The target was the cupin type-2 domain-containing protein of Mycoplasmopsis bovigenitalium.

Target sequence (possibly a single domain of the protein): MKSNINIECNFIELLQTLNINNGEEYTHKIIDSGKNRVEIIYSKNASTNWLEENNIELAFLIKGEAKILDSNNKIYNLKQGDCLRINSNQRHKVLNTSTDAIWIAIHLEENND

Starting minibinder, 78 residues: SMSVEEIIEMIMEMFEEAREAAGVETEEEAEERRRRRASSSRGGGMSEAEEEAEEERRMLLLLALLLQILIAVLLQQQ

Structure prediction before any mutation:
């Protein structure tokens, strides 16, 4: 009997079918429960405006490279396999990514109510 | 139920374990392998590009497995 672990899809093949314009990113939501989100993000030489959310984000860089700027002008140079933790209400922006960047972003609500 | 910090710790532990199980190297391990390769003039059966593609495939497999686990864990926290 095979194990209960299955590969449901090939993410490389999914990327090959996406038509992402240079400078853009495409977000594929896995979980969106209102409180918690899990997303796969495909980025092609992407940059963003300043972002800020009222949740904690773990950003895993799966493939490629990226540079993130925080509100204190600190630059985080991310390589494949790095995880960046962004606490609630910390402003940040993507300065740039490589042409083939893939992320998993996990957003966790701080439930203090 | 688990606090957000406990959830984060579990996620990071699961990622590290999955990375090791899939054979995905840390930056330090990858640098060490590159140093050993540089000292050898013979490349064996795989090119550097093929080796990088294989490592990339392992990383993507690791993340597919991790996503399945994270989905199960996070839905349970509801």
């Amino acid at each position: 009997m095979k194990s209960n672990i299955n590969i449901e899809c090939n993410f490389i093949e999914l990327l090959q079918t996406l038509n992402i314009n240079n400078g853009e990113e495409y977000t594929h939501k896995i979980i969106d429960s209102g409180k918690n989100r899990v997303e796969i993000i495909y980025s092609k030489n992407a940059s963003t405006n300043w972002l800020e959310e009222n949740n904690i984000e773990l950003a895993f860089l799966i493939k490629g490279e990226a540079k993130i700027l925080d509100s204190n002008n600190k630059i985080y140079n991310l390589k494949q396999g790095d995880c960046l933790r962004i606490n609630s209400n910390q402003r940040h922006k993507v300065l740039n990514t490589s042409t083939d960047a893939i992320w998993i972003a996990i957003h966790l609500e701080e439930n203090n109510d | 139920s688990m606090s957000v910090e406990e959830i984060i710790e579990m996620i990071m532990e699961m990622f590290e374990e999955a990375r090791e199980a899939a054979g995905v190297e840390t930056e330090e391990e990858a640098e060490e392998r590159r140093r050993r390769r540089a000292s050898s003039s013979r490349g064996g059966g795989m090119s550097e590009a093929e080796e990088e593609a294989e490592e990339e495939r392992r990383m993507l497999l690791l993340l597919a497995l991790l996503l399945q686990i994270l989905i199960a864990v996070l839905l349970q926290q509801q």

All structures and binding outcomes here were predicted by modeling, and none was measured.

Trial 1 introduced L65I into the starting design, and the mutation was predicted to be tolerated. Neither leucine nor isoleucine at this site in binder helix 3 kept a steady hold on the target. The pose shifted, giving binder E27 a salt bridge to target K79 and bringing binder L60 against target L15, but with no net benefit. The starting design remained the current lead.

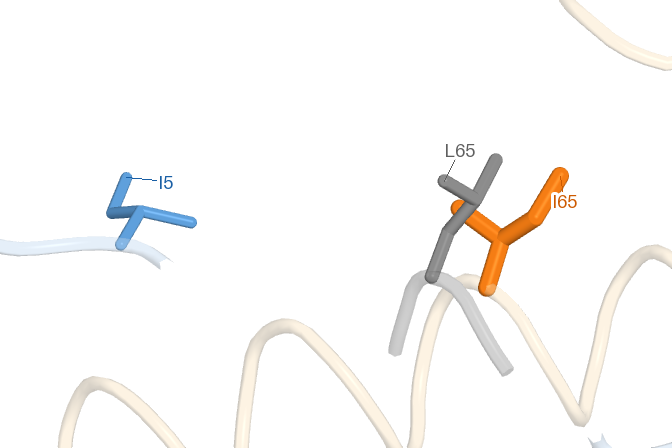
L65I beside target I5, with the old side chain in gray, the new one in orange and target residues in blue. Here and below, any dashes link polar atoms that lie close in one sampled model; the description keeps to bonds found in a majority of the models.

Trial 2 paired E9R with A38S and scored about level with the current lead. The sites, in binder helices 1 and 2 respectively, had no lasting target contact before or after, which probably explained why even a charge reversal mattered so little. Binder L66 picked up a contact with target F60, but neither mutation was kept.

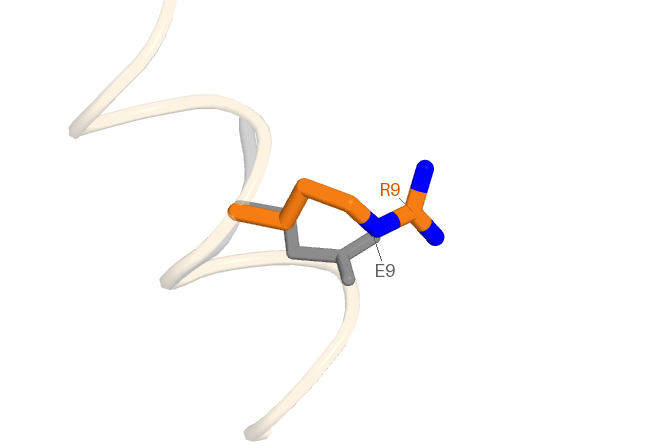
E9R, with no target residue near enough to be drawn.

In trial 3, F15I gave a poorer predicted binder. The phenylalanine in binder helix 1 had rested against target F60, and with isoleucine the binder could not be placed reliably. A shorter, branched side chain may have been unable to replace the reach and broad face of the aromatic ring. F15 was retained.

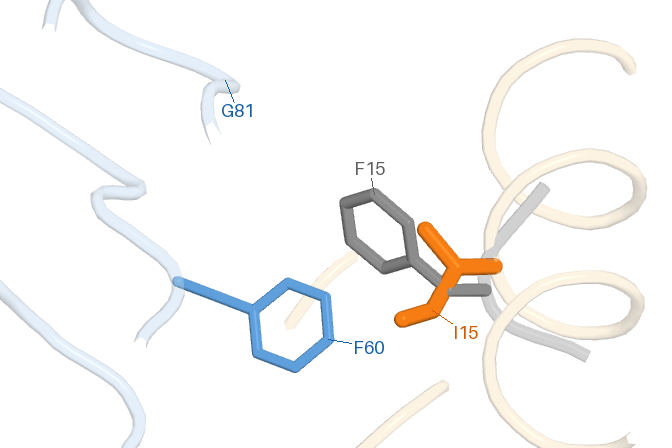
F15I with target F60 and G81.

Trial 4 made R57G and L63Y, both in binder helix 3, and the pair was predicted to be tolerated. Position 57 did not engage the target as arginine or glycine. At position 63, tyrosine lay against target I62 as leucine had, suggesting room for a larger side chain but no clear reward for it. The current lead was unchanged.

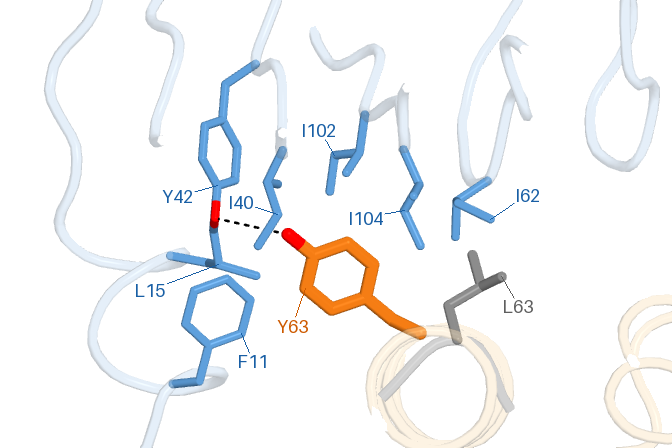
L63Y among target F11, L15, I40, Y42, I62, I102 and I104.

V4D, in trial 5, was predicted to be damaging. The valine, near the start of binder helix 1, had nestled against target I56 and L108, whereas the aspartate variant had no dependable binding arrangement. Placing a charge against these nonpolar side chains, close to the acidic target residues E109 and E110, was plausibly unfavorable. The mutation was dropped.

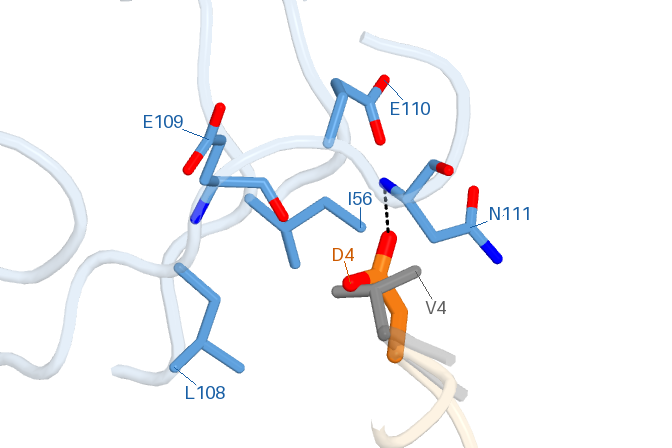
V4D with target I56, L108, E109, E110 and N111.

Trial 6 combined V4L with R57Q and scored below the current lead. The model was too uncertain to show whether leucine preserved the contacts of binder V4 with target I56 and L108. Binder R57 had no steady partner and had been replaced without cost in trial 4, so V4L was the likelier cause, though it was not tested alone. If so, size or shape mattered at position 4 as well as hydrophobicity. Both mutations were discarded.

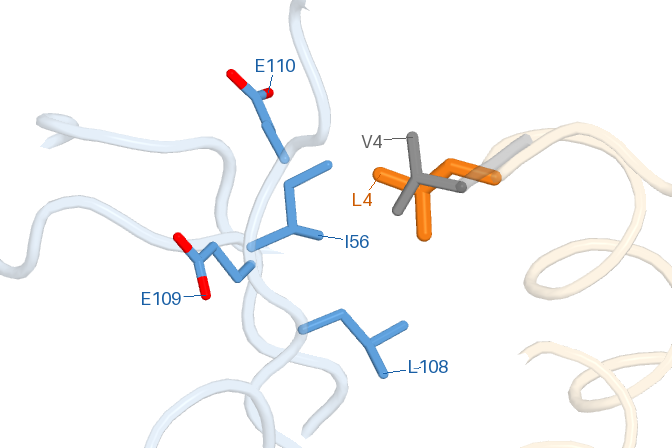
V4L with target I56, L108, E109 and E110.

In trial 7, R19L in binder helix 1 produced a poorer predicted binder. The arginine had only grazed target G81, yet the leucine variant yielded no trustworthy model of the complex. So faint a contact did not explain the result. R19 stayed.

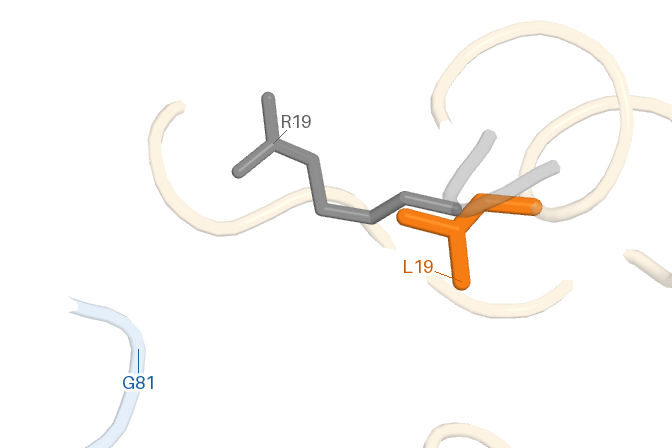
R19L next to target G81.

Trial 8 brought together M12L and L66F, and it scored far above the current lead. In binder helix 1, leucine kept the contacts that methionine had made with target F60 and C83. In helix 3, L66 had lacked a steady partner, whereas F66 reached target F60 and I104. The pose also shifted, and binder Q78 met target S33. The larger ring may have filled empty space over the hydrophobic face of the target's strands, although this trial could not divide the credit between the mutations. Both were carried forward in the new current lead.

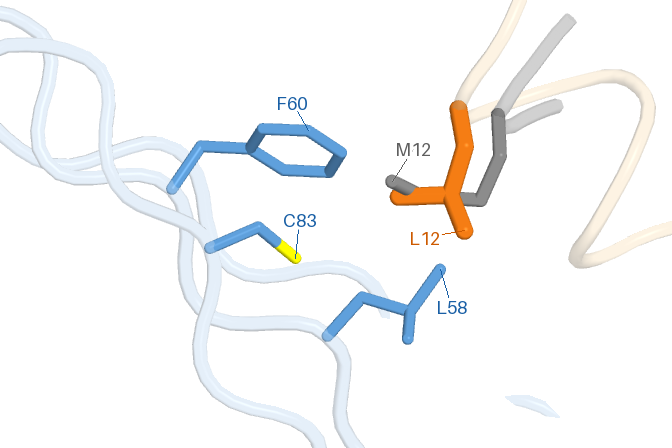
M12L with target L58, F60 and C83.

M59I, in trial 9, was predicted to be advantageous. Methionine at this site in binder helix 3 had touched target I62 and Q80; isoleucine kept I62 and exchanged Q80 for K63. Binder L63 also settled against target I62, and binder F66 extended to target I106. Meanwhile, binder I7, L67 and Q78 lost their respective contacts with target L108, F11 and S33. With changes in both directions, the cause was uncertain, but the compact, less flexible isoleucine may have seated the helix better. M59I joined the current lead.

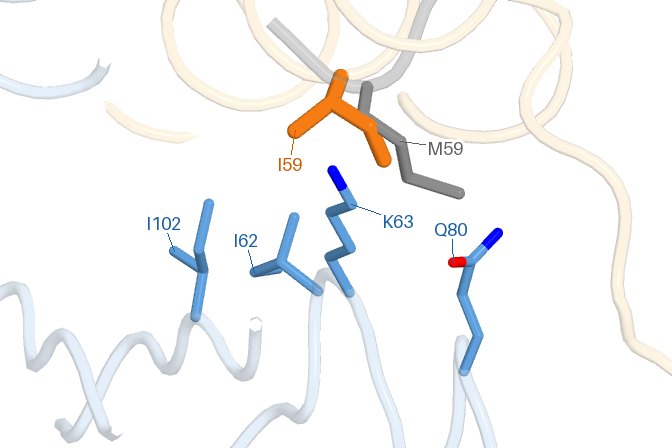
M59I with target I62, K63, Q80 and I102.

Trial 10 tested L60V with Q78A, and predicted binding was essentially unchanged. Valine in binder helix 3 still reached target I12, as leucine had. Alanine at the binder's C-terminus gave up only a marginal contact with target S33, and binder L67 regained target F11. Neither original side chain appeared essential in this design, and the mutations were not adopted.

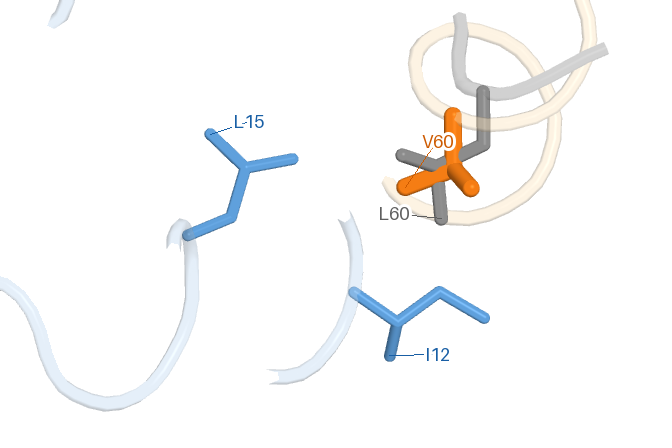
L60V with target I12 and L15.

Trial 11, with V4Q and L74N, scored below the current lead. Binder Q4 kept target I56, reached E110 and formed a hydrogen bond to the backbone of E109, but it lost L108. In binder helix 3, L74 had leaned on target I31 and N36, while asparagine merely skimmed these and S33. Target L108 also lost binder I8 and gained binder I11. The new hydrogen bond apparently did not make up for thinner nonpolar packing, though either mutation could have been responsible. Neither was kept.

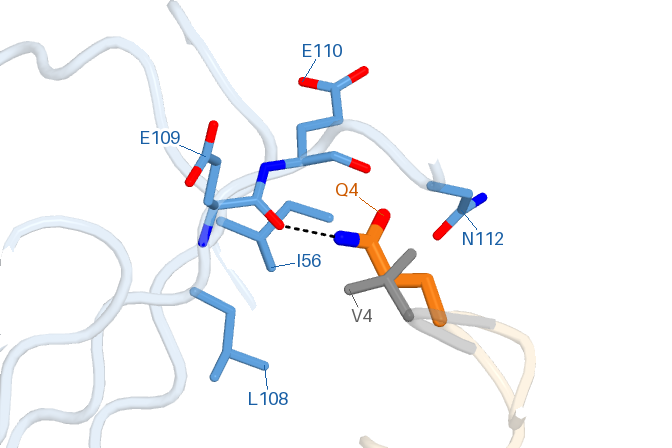
V4Q with target I56, L108, E109, E110 and N112.

In trial 12, the reversion F66L gave a far poorer predicted binder. The phenylalanine in binder helix 3 had spanned target F60, I104 and I106, and leucine held only I104. Because the side chain remained hydrophobic, the loss pointed to the ring's size and shape. This single mutation also suggested that L66F had supplied much of the gain in trial 8, without settling the role of M12L. F66 was retained.

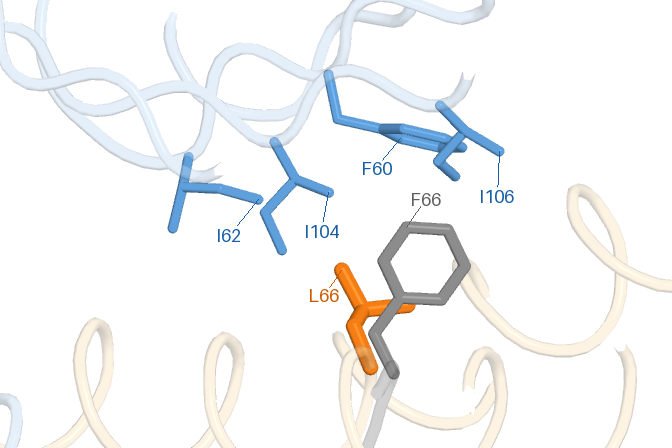
F66L with target F60, I62, I104 and I106.

Trial 13 made E55D and L70F in binder helix 3, a combination predicted to be severely damaging. Shortening E55 removed a slight contact with target Q80. F70 kept the leucine's contact with target I106 and added V38, but the pose shifted. The bulkier ring may have pushed the helix out of its preferred seat, though a contribution from E55D could not be excluded. The added contact did not translate into a better design, and the pair was rejected.

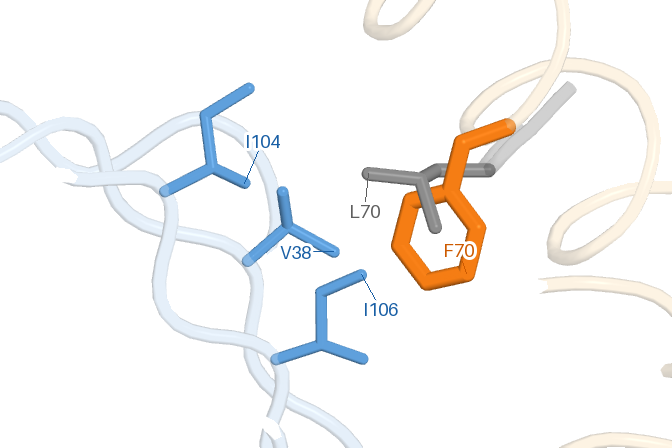
L70F with target V38, I104 and I106.

R37S, in trial 14, was predicted to be tolerated. This position in binder helix 2 had no persistent target partner with either side chain, so the long, charged arginine seemed dispensable for the interface. Binder L67 touched target F11 again, but the current lead stood.

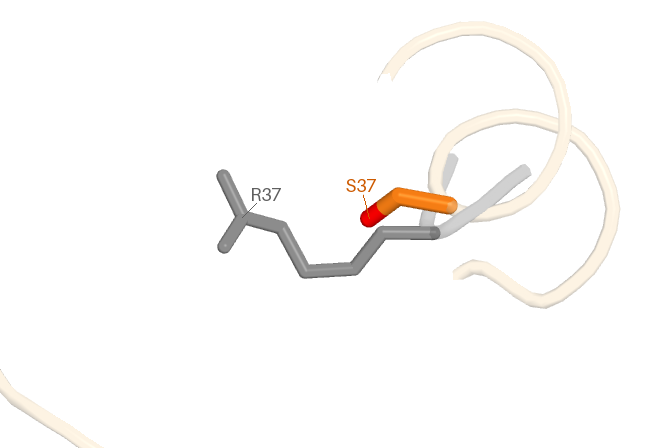
R37S, with no target residue within drawing range.

Trial 15 combined I7M and Q77T and scored on a par with the current lead. In binder helix 1, methionine turned a glancing contact with target L108 into a fuller one, while threonine at the end of helix 3 lost a weak contact with target N36. Binder V4 gained target E110 and binder L67 gained target F11, but binder F66 lost target I106. These changes may have offset one another, and neither mutation was carried forward.

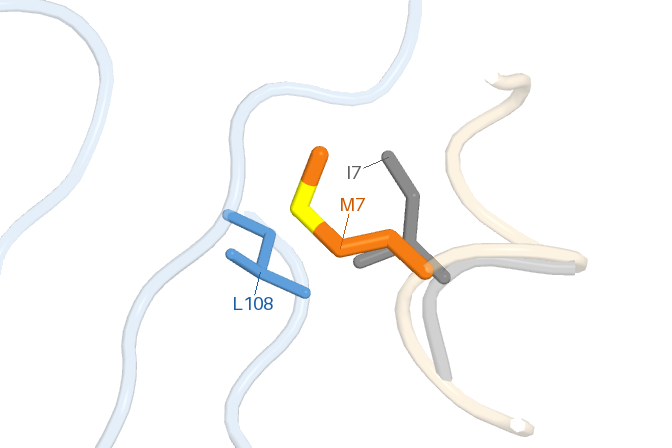
I7M beside target L108.

In trial 16, E27L with F66I scored far below the current lead. E27, in binder helix 2, had lain against target K79, and binder F66 had covered target F60, I104 and I106. The variant could not be positioned with confidence, so its contacts were unknown. Losing the ring was a likely cause given trial 12, although removing an acidic residue beside a lysine might also have hurt. Both mutations were dropped.

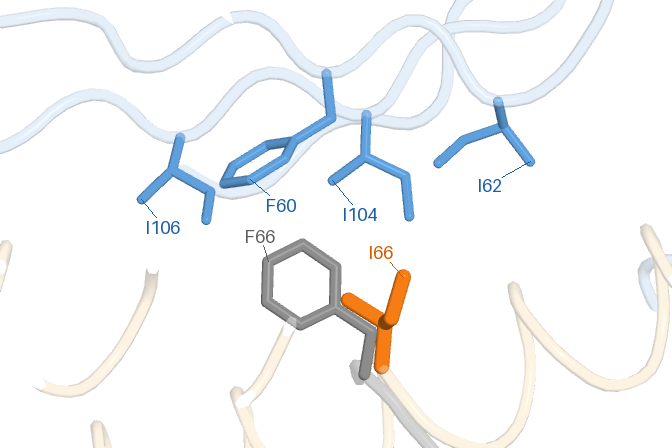
F66I with target F60, I62, I104 and I106.

Trial 17 introduced L67F and L70F into binder helix 3, and the result was a much poorer predicted binder. L67 had fitted against target I40 and I104, and L70 against target I106. With both enlarged, no reliable complex emerged. Adding rings so close to binder F66 may have overcrowded the interface. L70F had now appeared in two heavily penalized variants, making it suspect, though it was never isolated. The leucines stayed.

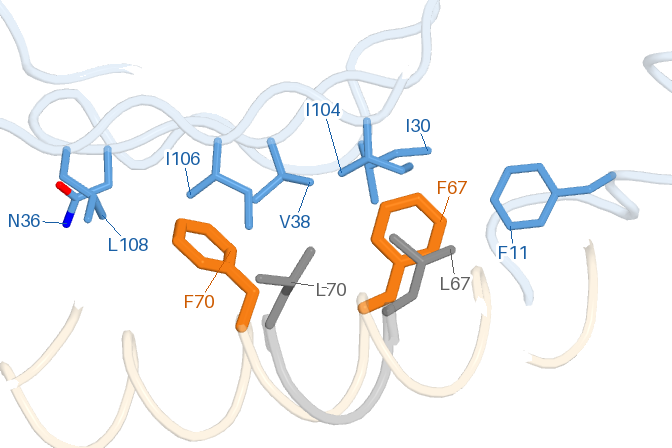
L67F and L70F among target F11, I30, N36, V38, I104, I106 and L108.

Trial 18 paired L60E with L63I in binder helix 3 and was predicted to be advantageous. Glutamate preserved the leucine's contact with target I12, and it also lay against target N10 and formed a hydrogen bond with it. At position 63, isoleucine kept target I62 and traded I104 for F11 and I40. Binder L67 also reached target F11, and binder Q78 formed a hydrogen bond to target S33. Glutamate plausibly suited a site with both polar and nonpolar neighbors, while isoleucine may have fitted the adjacent hydrophobic patch better. Their separate effects were unknown, and both entered the current lead.

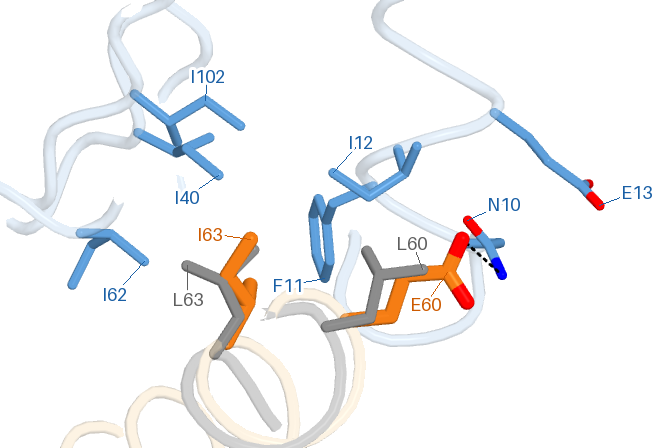
L63I and L60E among target N10, F11, I12, E13, I40, I62 and I102.

A30E, in trial 19, made no appreciable difference to predicted binding. Neither alanine nor glutamate at this site in binder helix 2 engaged the target steadily. The hydrogen bond between binder Q78 and target S33 disappeared, which suggested that it contributed little. The mutation was not kept.

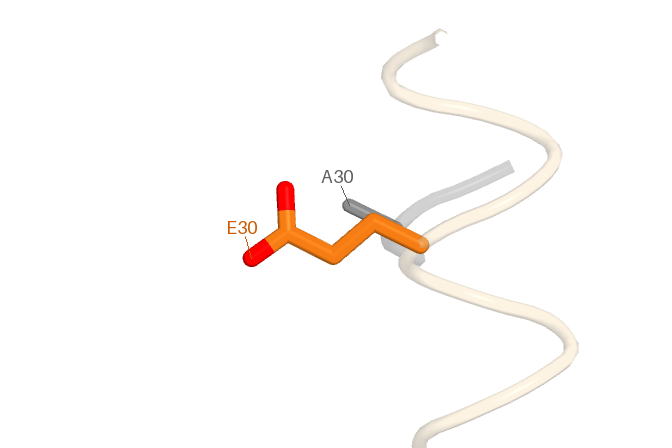
A30E, with no target residue close enough to appear.

The best design overall was the one from trial 18, carrying M12L, M59I, L60E, L63I and L66F. It was a far better predicted binder than the starting design, and its interface was modeled with confidence.

Final sequence: SMSVEEIIEMILEMFEEAREAAGVETEEEAEERRRRRASSSRGGGMSEAEEEAEEERRIELLIALFLQILIAVLLQQQ

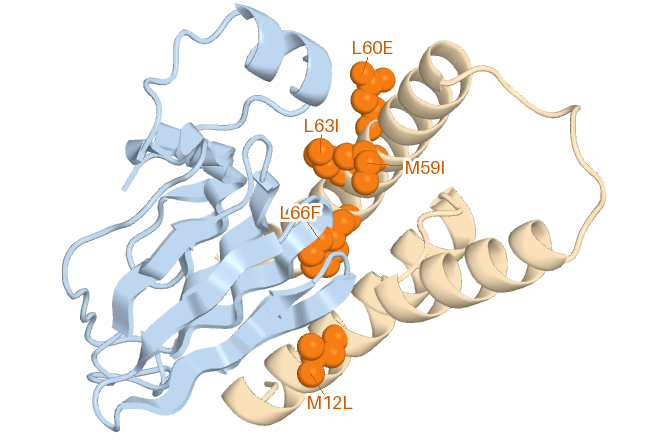
The whole final complex, with the target in pale blue, the binder in pale orange and the side chains that differ from the start as orange spheres.

Taken together, the predictions favored a binder that covered the hydrophobic face of the target's strands with closely fitted side chains from helices 1 and 3. Aromatic residues were preferred at two binder positions: F66, over target F60, I104 and I106, and F15, against target F60, I62 and G81. Each had direct support from a single mutation. Along helix 1, the favored design placed a compact valine at position 4 against target I56 and L108, with binder I7, I8, I11 and L12 continuing the nonpolar stripe across target L108, I56, L58, I106, F60 and C83.

Along helix 3, the predictions favored isoleucine at binder position 59, against target I62, and aliphatic side chains at 63, 67, 70, 71 and 74, which together covered target F11, I30, I31, I40, I62, I104 and I106. Polar groups fitted around this core: binder E60 at target N10, favored in combination with I63, and binder E5 in a salt bridge with target R85, which was never varied. Binder R19 was also worth keeping, for reasons the contacts did not reveal.

The predictions argued against replacing the ring at binder position 15 or 66 with a smaller aliphatic group, and against aspartate at position 4. On the weaker evidence of paired mutations, they also disfavored leucine or glutamine at 4, asparagine at 74 and added aromatic bulk at 67 or especially 70. Mutations at binder positions without a steady partner, such as 9, 30, 37, 38 and 65, offered no predicted gain.